Side-chain changes in a nanobody against transcription elongation factor GreA

The starting design was a 120-residue nanobody set against a helical face of the bacterial transcription elongation factor GreA. All structures here were computed, and each effect on binding is a prediction from the modelled interface, not a measurement.

Target: MSMLDKSNMQEEKFYLTKEGQRSLQEEYKKLLALRREKLQEEAPSAIHSEELEAEFVAFKENKELLEQRVEDLEYILKNAILIKKPSKGEKDKIGLGSVVRLTSLGKEGDYQIVGTVEANPDSGKISNESPIGRALLGKKPGDEVRVPPNQVYKIIKVNY

Starting nanobody: QVQLQESGGGLVQAGGSLRLSCAASGSISGFNVMGWYRQAPGKQRELVAHSTSAGRTKYADSVKGRFTISRDNAKNTVYLQMNSLKPEDTAVYYCNAKLLYLGFPALSYWGQGTQVTVSS

Computed backbone of the complex, before any changes:
């Protein structure tokens, strides 16, 4: 392996809520159990048709993806930093881990500001690195934020 | 339902550069691996580069040092910066996103492809 490959590696830190860390730990445990189970399986041995070849390819891809996810989870969990609740004087400001009630055009919604690993727009978990997440950080109830191209949100409430 | 939309392809002279983008839309997010494959006429599709959700990358030997993959997990978007392009890089480039589904097999999604043509 060349010195260039090693010099390009960086330790990355992953900010996680307590719930996010537990969820990843649970996933990791489940995947380790699945990996143990799949290590005892043999590839389909009777490959005589296109359907059987496709099954063999899918089997190999599945095992590879499983190993990659296990390695990723180990890396994330090794480099995780738990998000701390803010001090009493800072609880009205939007920060990592906060749940924010927003309104836009008469619709309200609750969104949680999280690190990118936990982000899931479909469940209302917004990455602190997304445009809306960056615009919200540091704001307080009553503030408005503008997110390009033309979205405006009013902040109703912040909870930790 | 997931849709992958590639952009950034085109015609470029040898030695030039292009930047490909691929955005995933739909109800599924949190893909374990996103990346790029390419297929030249008459050849099999081959991996060009991929990035895991933890930021680890892999490149085909033929593009290492010339191409750089990057990923924005919050936007489910992957980019491919292609520098020092050669005629042999001419192909349709496909975005791919993979999600490990615990019920096997893994879910894999493909874009429609974007043409990259490198003239000498």
């Amino acid at each position: 392996m060349s010195m260039l490959d090693k010099s390009n590696m960086q330790e990355e830190k992953f900010y996680l809520t307590k719930e996010g860390q537990r969820s990843l730990q649970e996933e990791y445990k489940k995947l380790l159990a699945l990996r143990r189970e799949k290590l005892q399986e043999e590839a389909p041995s009777a490959i005589h048709s296109e359907e059987l070849e496709a099954e063999f390819v899918a089997f190999k891809e599945n095992k590879e993806l499983l190993e990659q996810r296990v390695e990723d989870l180990e890396y994330i969990l090794k480099n995780a930093i738990l998000i701390k609740k803010p001090s009493k004087g800072e609880k009205d400001k939007i920060g990592l881990g906060s749940v924010v009630r927003l309104t836009s055009l008469g619709k309200e919604g609750d969104y949680q500001i999280v690190g990118t690993v936990e982000a899931n727009p479909d469940s209302g978990k917004i990455s602190n690195e997304s445009p809306i997440g960056r615009a919200l950080l540091g704001k307080k109830p009553g503030d408005e934020v503008r997110v390009p191209p033309n979205q405006v949100y009013k902040i109703i409430k912040v909870n930790y | 339902q997931v849709q992958l939309q590639e952009s950034g392809g085109g015609l470029v002279q040898a030695g030039g550069s292009l930047r490909l983008s691929c955005a995933a839309s739909g109800s599924i997010s949190g893909f374990n691996v996103m990346g790029w494959y390419r297929q030249a006429p008459g050849k099999q599709r081959e991996l060009v580069a991929h990035s895991t959700s933890a930021g680890r990358t892999k490149y085909a030997d033929s593009v290492k040092g010339r191409f750089t993959i990057s990923r924005d997990n919050a936007k489910n978007t992957v980019y491919l910066q292609m520098n020092s392009l050669k005629p042999e890089d001419t192909a349709v480039y496909y975005c791919n996103a993979k999600l490990l589904y615990l019920g096997f097999p893994a879910l894999s999604y493909w874009g429609q492809g974007t043409q990259v043509t490198v003239s000498s």

Numbering runs sequentially along each chain, not by an antibody scheme. In the binder's CDR1, Ser29 hydrogen-bonded to target Asn120. In CDR2, Thr52 and Ser53 hydrogen-bonded to target Asp72 and Arg69 respectively, Ala54 lay against Asp72 and Ile76, and Arg56 formed salt bridges with Glu71 and Asp72. In CDR3, Leu100 rested on target Leu31, Leu65, Leu66 and Arg69, while the backbone of Ala106 hydrogen-bonded to Asn62. Framework residues Asn73 and Lys75 met target Thr116 and Pro131. Each variant was made from, and compared with, the best design so far, called the parent.

Variant 1. The predicted affinity conferred by Ala54 to Gly in CDR2, together with Leu99 to Ala in CDR3, trailed that of the parent. Ala54 had sat against target Asp72 and Ile76, whereas Leu99 only grazed Leu65. The variant could not be placed reliably on the target. Glycine removes a methyl group and loosens the backbone, a plausible cost at a packed position, but the two changes were not separated.

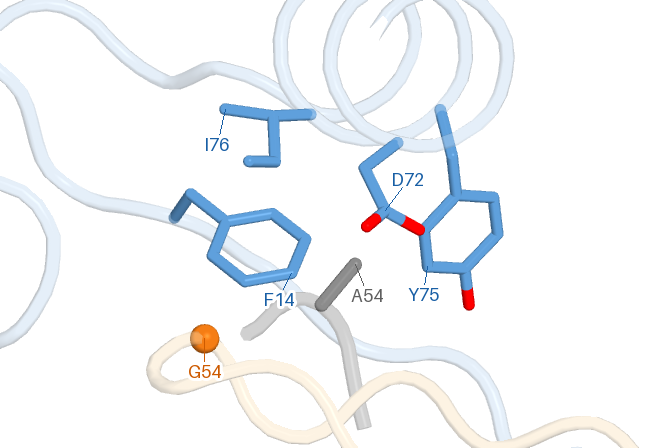
Ala54 to Gly near target Phe14, Asp72, Tyr75 and Ile76, with the old side chain gray, the new one orange and target residues blue. Here and below, any dashes link polar atoms that lie close in one sampled model; the text follows the consensus of the predictions, so the two can differ.

Variant 2. The binder was changed by Asn32 to His in CDR1, and what followed was a large predicted enhancement of binding. Asparagine had only brushed target Leu65 and Arg69; histidine both hydrogen-bonded to Arg69 and packed against it. An uncharged imidazole can accept a hydrogen bond while offering a flat face to arginine, which may explain the gain. Binder Val33 also settled onto target Leu65, and binder Ser53 gained a hydrogen bond to Asp72. This variant became the parent.

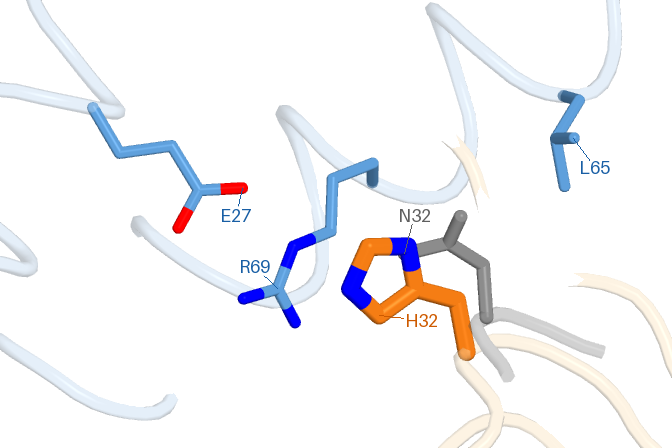
Asn32 to His near target Glu27, Leu65 and Arg69.

Variant 3. With Leu100 to Ala in place in CDR3, the target was predicted to be engaged far worse than by the parent. The leucine had covered target Leu65 and Leu66, and without it no dependable binding arrangement emerged. Alanine is probably too short to reach this hydrophobic patch. Leu100 was kept.

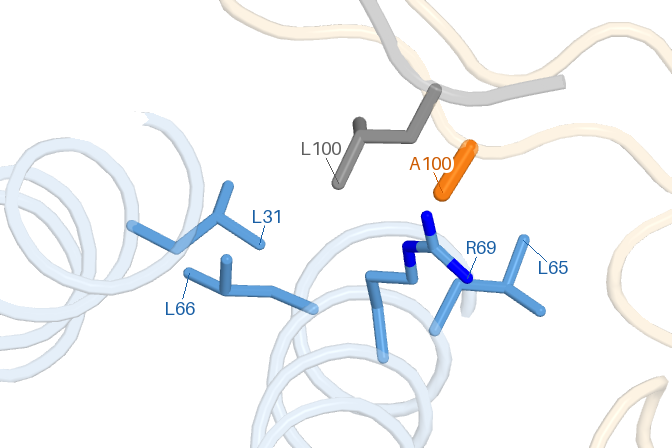
Leu100 to Ala near target Leu31, Leu65, Leu66 and Arg69.

Variant 4. Once Ala106 in CDR3 was changed to His, the binder was expected to bind much as before. Alanine had made glancing contact with target Asn62 and Leu65. Histidine lay against Glu61 and Leu65 and hydrogen-bonded to Asn62 through both backbone and side chain. The contacts alone do not explain why this brought no benefit, and the parent stood.

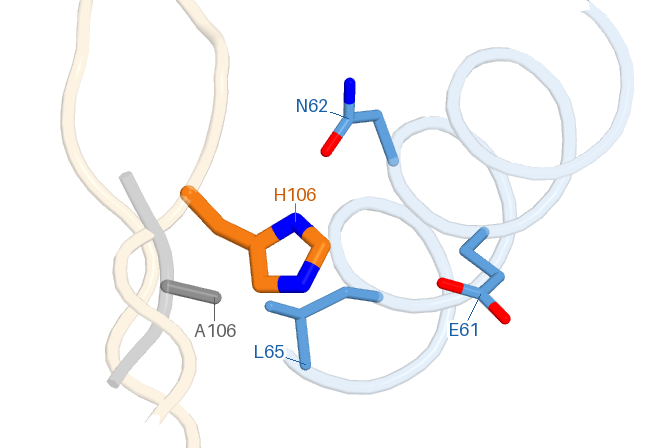
Ala106 to His near target Glu61, Asn62 and Leu65.

Variant 5. The Ser27 to Asn change in CDR1 left predicted affinity essentially intact. Serine had skimmed Asp122 in a target loop, and asparagine found no lasting partner. An exchange of small polar residues at the rim apparently mattered little, and it was not carried forward.

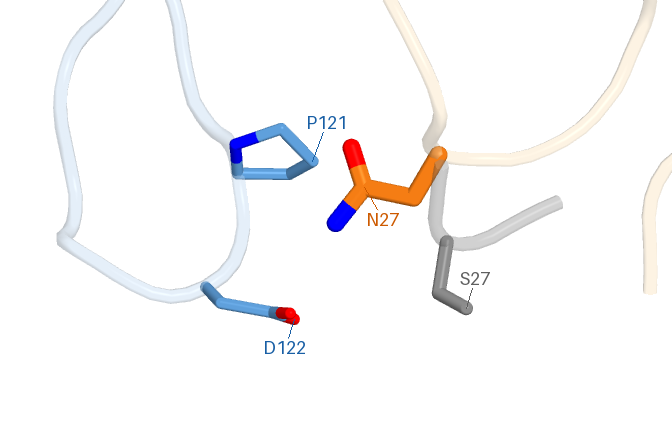
Ser27 to Asn near target Pro121 and Asp122.

Variant 6. The computed affinity conferred by Arg56 to Trp in CDR2 fell far below the parent's. Arginine had formed salt bridges with target Glu71 and Asp72, and the tryptophan variant had no well-defined position on the target. A rigid, neutral ring probably made a poor substitute for a flexible, positive side chain beside these carboxylates. Arg56 stayed.

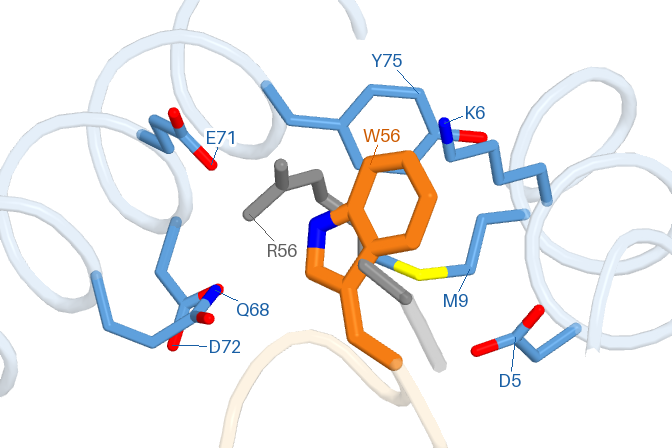
Arg56 to Trp near target Gln68, Glu71, Asp72 and Tyr75.

Variant 7. The binder was changed by returning His32 to Asn in CDR1 and by Ala54 to Leu in CDR2, and the predicted consequence was impaired binding. Asn32 still leaned on target Arg69 but lacked histidine's hydrogen bond. Leu54 covered Phe14, Tyr75 and Ile76, as alanine had, and packed against Asp72 in place of a backbone hydrogen bond to it.

The binder also shifted. Its Tyr101 reached target Glu27 and its Phe104 reached Phe59 and Lys63, but Thr52 lost its packing on Asp72, Ser53 its hydrogen bond to Asp72, and Asn73 its contact with Thr116. Given variant 2, removing histidine could account for the decline, so leucine's own effect remained uncertain. Neither change was kept.

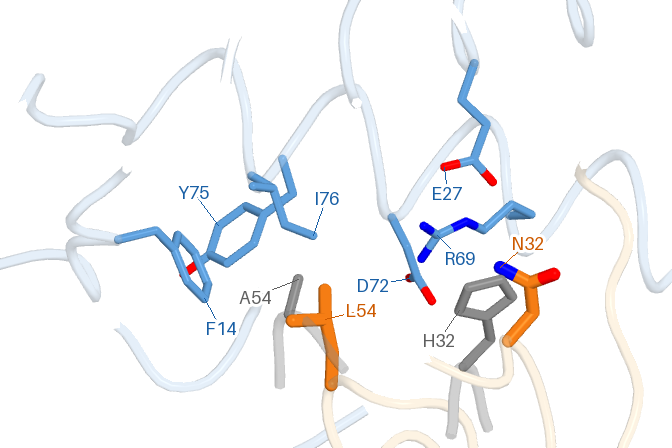
Ala54 to Leu and His32 to Asn near target Phe14, Arg69, Asp72, Tyr75 and Ile76.

Variant 8. With Leu102 to Tyr in place in CDR3, the target was engaged about as well as by the parent, according to the prediction. Leucine had rested on target Lys30, while tyrosine made no persistent contact. The packing on Lys30 therefore seemed dispensable, although the parent was retained.

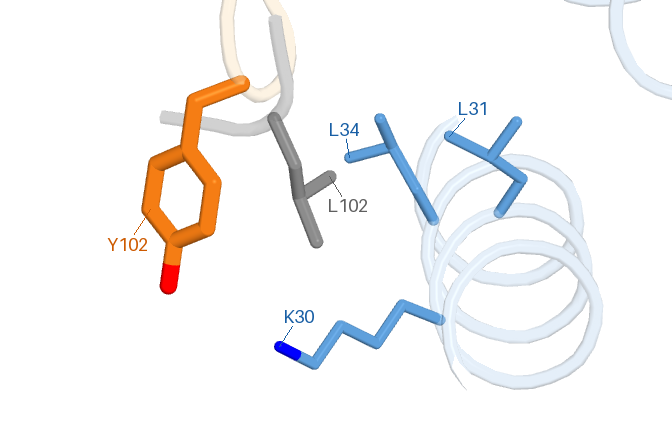
Leu102 to Tyr near target Lys30, Leu31 and Leu34.

Variant 9. Once Gly30 to Phe in CDR1 and Thr52 to His in CDR2 were introduced, the binder was predicted to bind far more loosely. Gly30 had held no regular contact, but Thr52 had both packed against target Asp72 and hydrogen-bonded to it. No trustworthy arrangement of the complex was found. Histidine may have crowded Asp72, or phenylalanine may have distorted a loop that relied on glycine. Both changes were dropped.

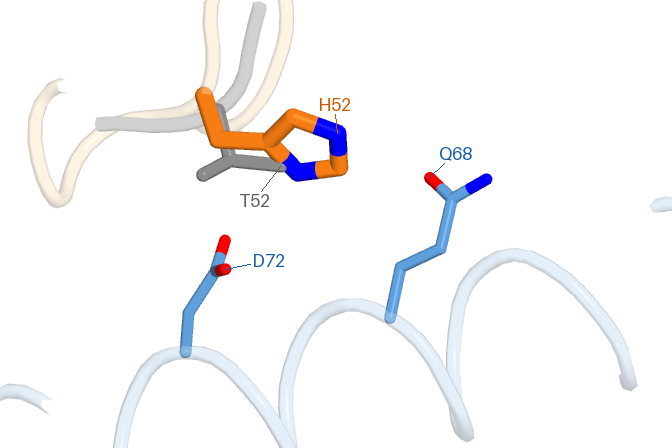
Thr52 to His near target Gln68 and Asp72.

Variant 10. The Ser53 to Gly change in CDR2, paired with Leu100 to Tyr in CDR3, severely compromised predicted affinity. Ser53 had hydrogen-bonded to target Arg69 and Asp72, and Leu100 had lain on Leu65 and Leu66. The variant's placement was too uncertain to read new contacts. A floppier CDR2, a bulkier residue on the leucine patch, or both could have been responsible, and the parent stood.

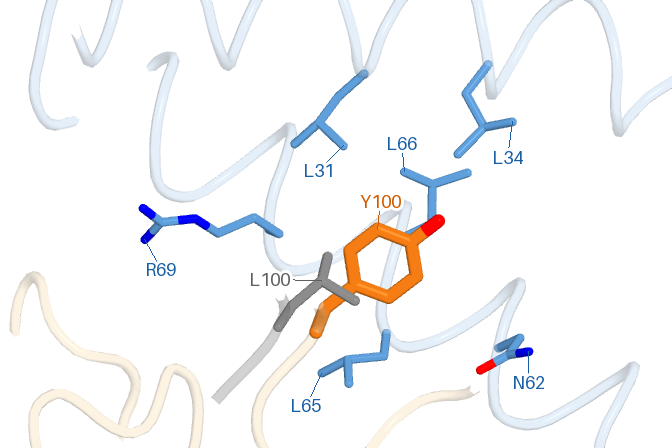
Leu100 to Tyr near target Leu31, Leu65, Leu66 and Arg69.

Variant 11. The modelled affinity conferred by Arg56 to Tyr and Thr57 to Val, both in CDR2, was lower than the parent's. Tyr56 gave up the salt bridges to target Glu71 and Asp72 and lay against Ser2, Met3 and Leu4 at the target's N terminus. Val57 formed a backbone-to-backbone hydrogen bond with Met3, where threonine had had no stable partner.

Binder Thr52 gained packing on target Gln68, but Val33 left Leu65, and Ser53 and the Ala54 backbone lost their hydrogen bonds to Asp72. Contacts with the chain end apparently did not repay those lost on the helix. The result agreed with variant 6, although Val57 may have contributed, and neither change was kept.

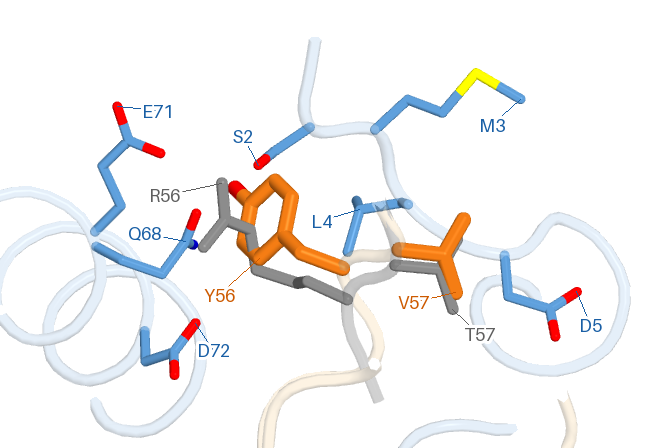
Arg56 to Tyr and Thr57 to Val near target Ser2, Met3, Leu4, Glu71 and Asp72.

Variant 12. The binder was changed by Tyr59 to Thr in CDR2, with no net effect predicted for binding. Tyrosine had made no sustained contact, and threonine merely brushed target Asp5. The position appeared to lie outside the working interface, and the parent was retained.

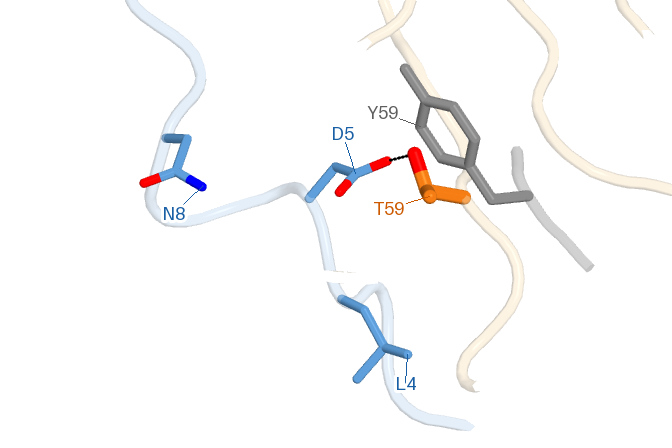
Tyr59 to Thr near target Leu4, Asp5 and Asn8.

Variant 13. With Pro105 to Gly and Ala106 to Ser in place in CDR3, the target was predicted to be engaged better than by the parent. Proline had had no steady partner, and glycine lightly touched target Asn62. Serine hydrogen-bonded to Asn62, which alanine had only grazed. Binder Phe104 also came to rest on target Phe59 and Lys63, and binder Lys75 regained Pro131.

Removing proline's constraint may have let the loop seat Phe104. The hydrogen bond might not suffice alone, since His106 had also bonded to Asn62 without benefit. Credit belonged to the pair, and this variant became the parent.

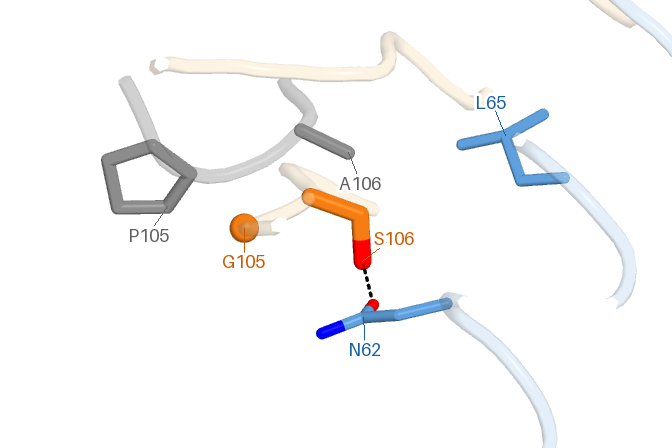
Ala106 to Ser and Pro105 to Gly near target Asn62 and Leu65.

Variant 14. Once Ser53 in CDR2 was changed to Leu, the binder was expected to bind more tightly. Serine's side-chain hydrogen bonds to target Arg69 and Asp72 disappeared, while the backbone bond to Asp72 survived, and binder Leu100 gained packing on Arg69. Leucine made no clear new contact itself, so the contacts explain little of the gain. The hydroxyl was evidently dispensable, making its loss alone an unlikely explanation for variant 10. This variant became the parent.

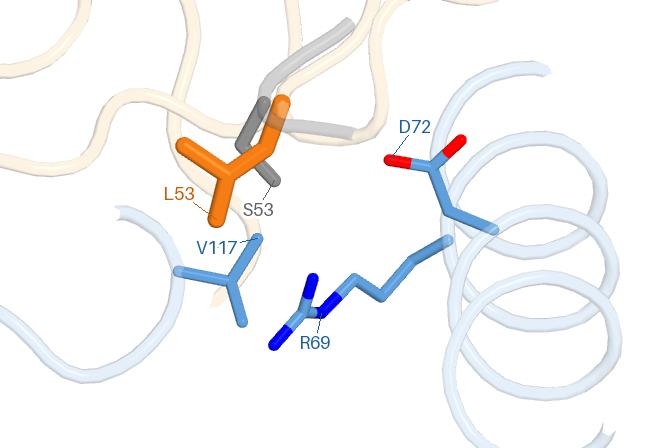
Ser53 to Leu near target Arg69, Asp72 and Val117.

Variant 15. The Tyr101 to Asp change in CDR3 had little effect on computed affinity. Neither side chain held a contact with the target, which probably explains why an aromatic ring could be exchanged for a negative charge. Framework Ala74 gained packing on target Glu129, but the parent stood.

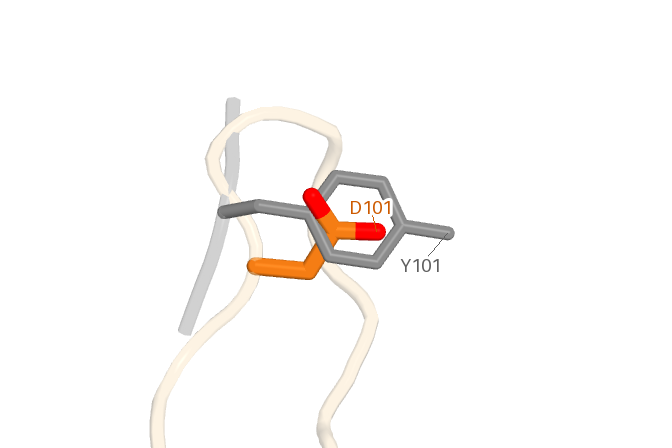
Tyr101 to Asp, with no target residue near enough to be drawn.

Variant 16. The predicted affinity conferred by Lys58 to Arg in CDR2 and Leu100 to Tyr in CDR3 fell short of the parent's. Arg58 preserved lysine's salt bridge with target Glu64. Tyr100 still covered Leu31, Leu65 and Leu66 but lost leucine's contact with Arg69, while binder Ala74 and Leu102 picked up target Glu129 and Leu31 respectively. Tyrosine was the likelier cause, having also appeared in variant 10, but it was never tested alone. Neither change was kept.

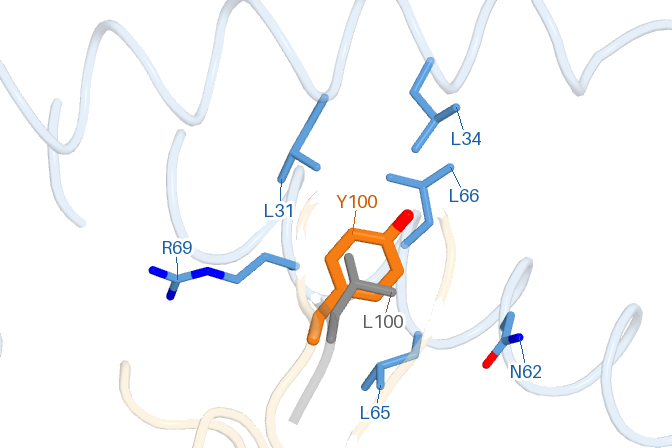
Leu100 to Tyr near target Leu31, Leu65, Leu66 and Arg69.

The best design overall was variant 14, carrying Asn32 to His, Ser53 to Leu, Pro105 to Gly and Ala106 to Ser. It was predicted to bind far better than the starting design, although its modelled interface was only moderately certain.

Final nanobody: QVQLQESGGGLVQAGGSLRLSCAASGSISGFHVMGWYRQAPGKQRELVAHSTLAGRTKYADSVKGRFTISRDNAKNTVYLQMNSLKPEDTAVYYCNAKLLYLGFGSLSYWGQGTQVTVSS

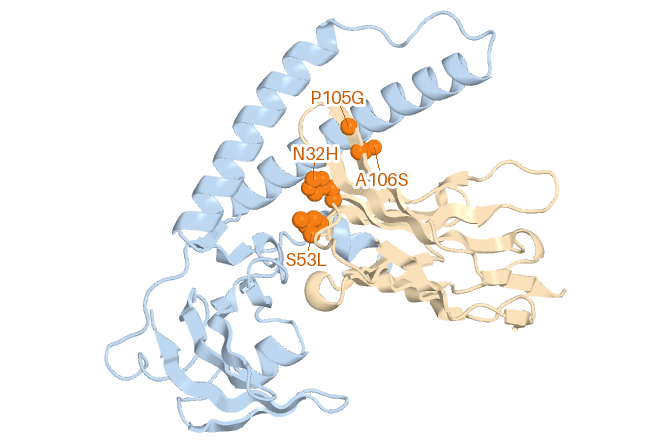
The final complex, with the target pale blue, the binder pale orange and side chains that differ from the start as orange spheres.

The predictions favor a binder that follows the target's helical surface from Phe59 to Ile76. In CDR1, they favor histidine at 32 to bond with and pack against target Arg69. In CDR3, they favor a medium-sized aliphatic residue, Leu100, on target Leu31, Leu65, Leu66 and Arg69. They also favor Gly105 with Ser106, which left the aromatic Phe104 spread over target Leu34, Lys38, Phe59, Asn62, Lys63 and Leu66, with Asn62 held by hydrogen bonds.

In CDR2, the favored design surrounded target Asp72 with the small hydroxyl side chain of Thr52 and the backbones of Leu53 and Ala54, whose methyl group sat by target Phe14, Tyr75 and Ile76. Lys58 supplied a positive charge for target Glu64. Arginine was favored at 56, although in the final model it packed on Tyr75 instead of forming its earlier salt bridges.

The predictions argue against shrinking Leu100, reverting His32 or placing an aromatic ring at 56. Less certainly, because these came in pairs, they disfavor tyrosine at 100, histidine at 52, phenylalanine at 30, glycine at 53, and glycine or leucine at 54. Binder positions 27, 59, 101 and 102 tolerated the changes tried but offered no predicted gain.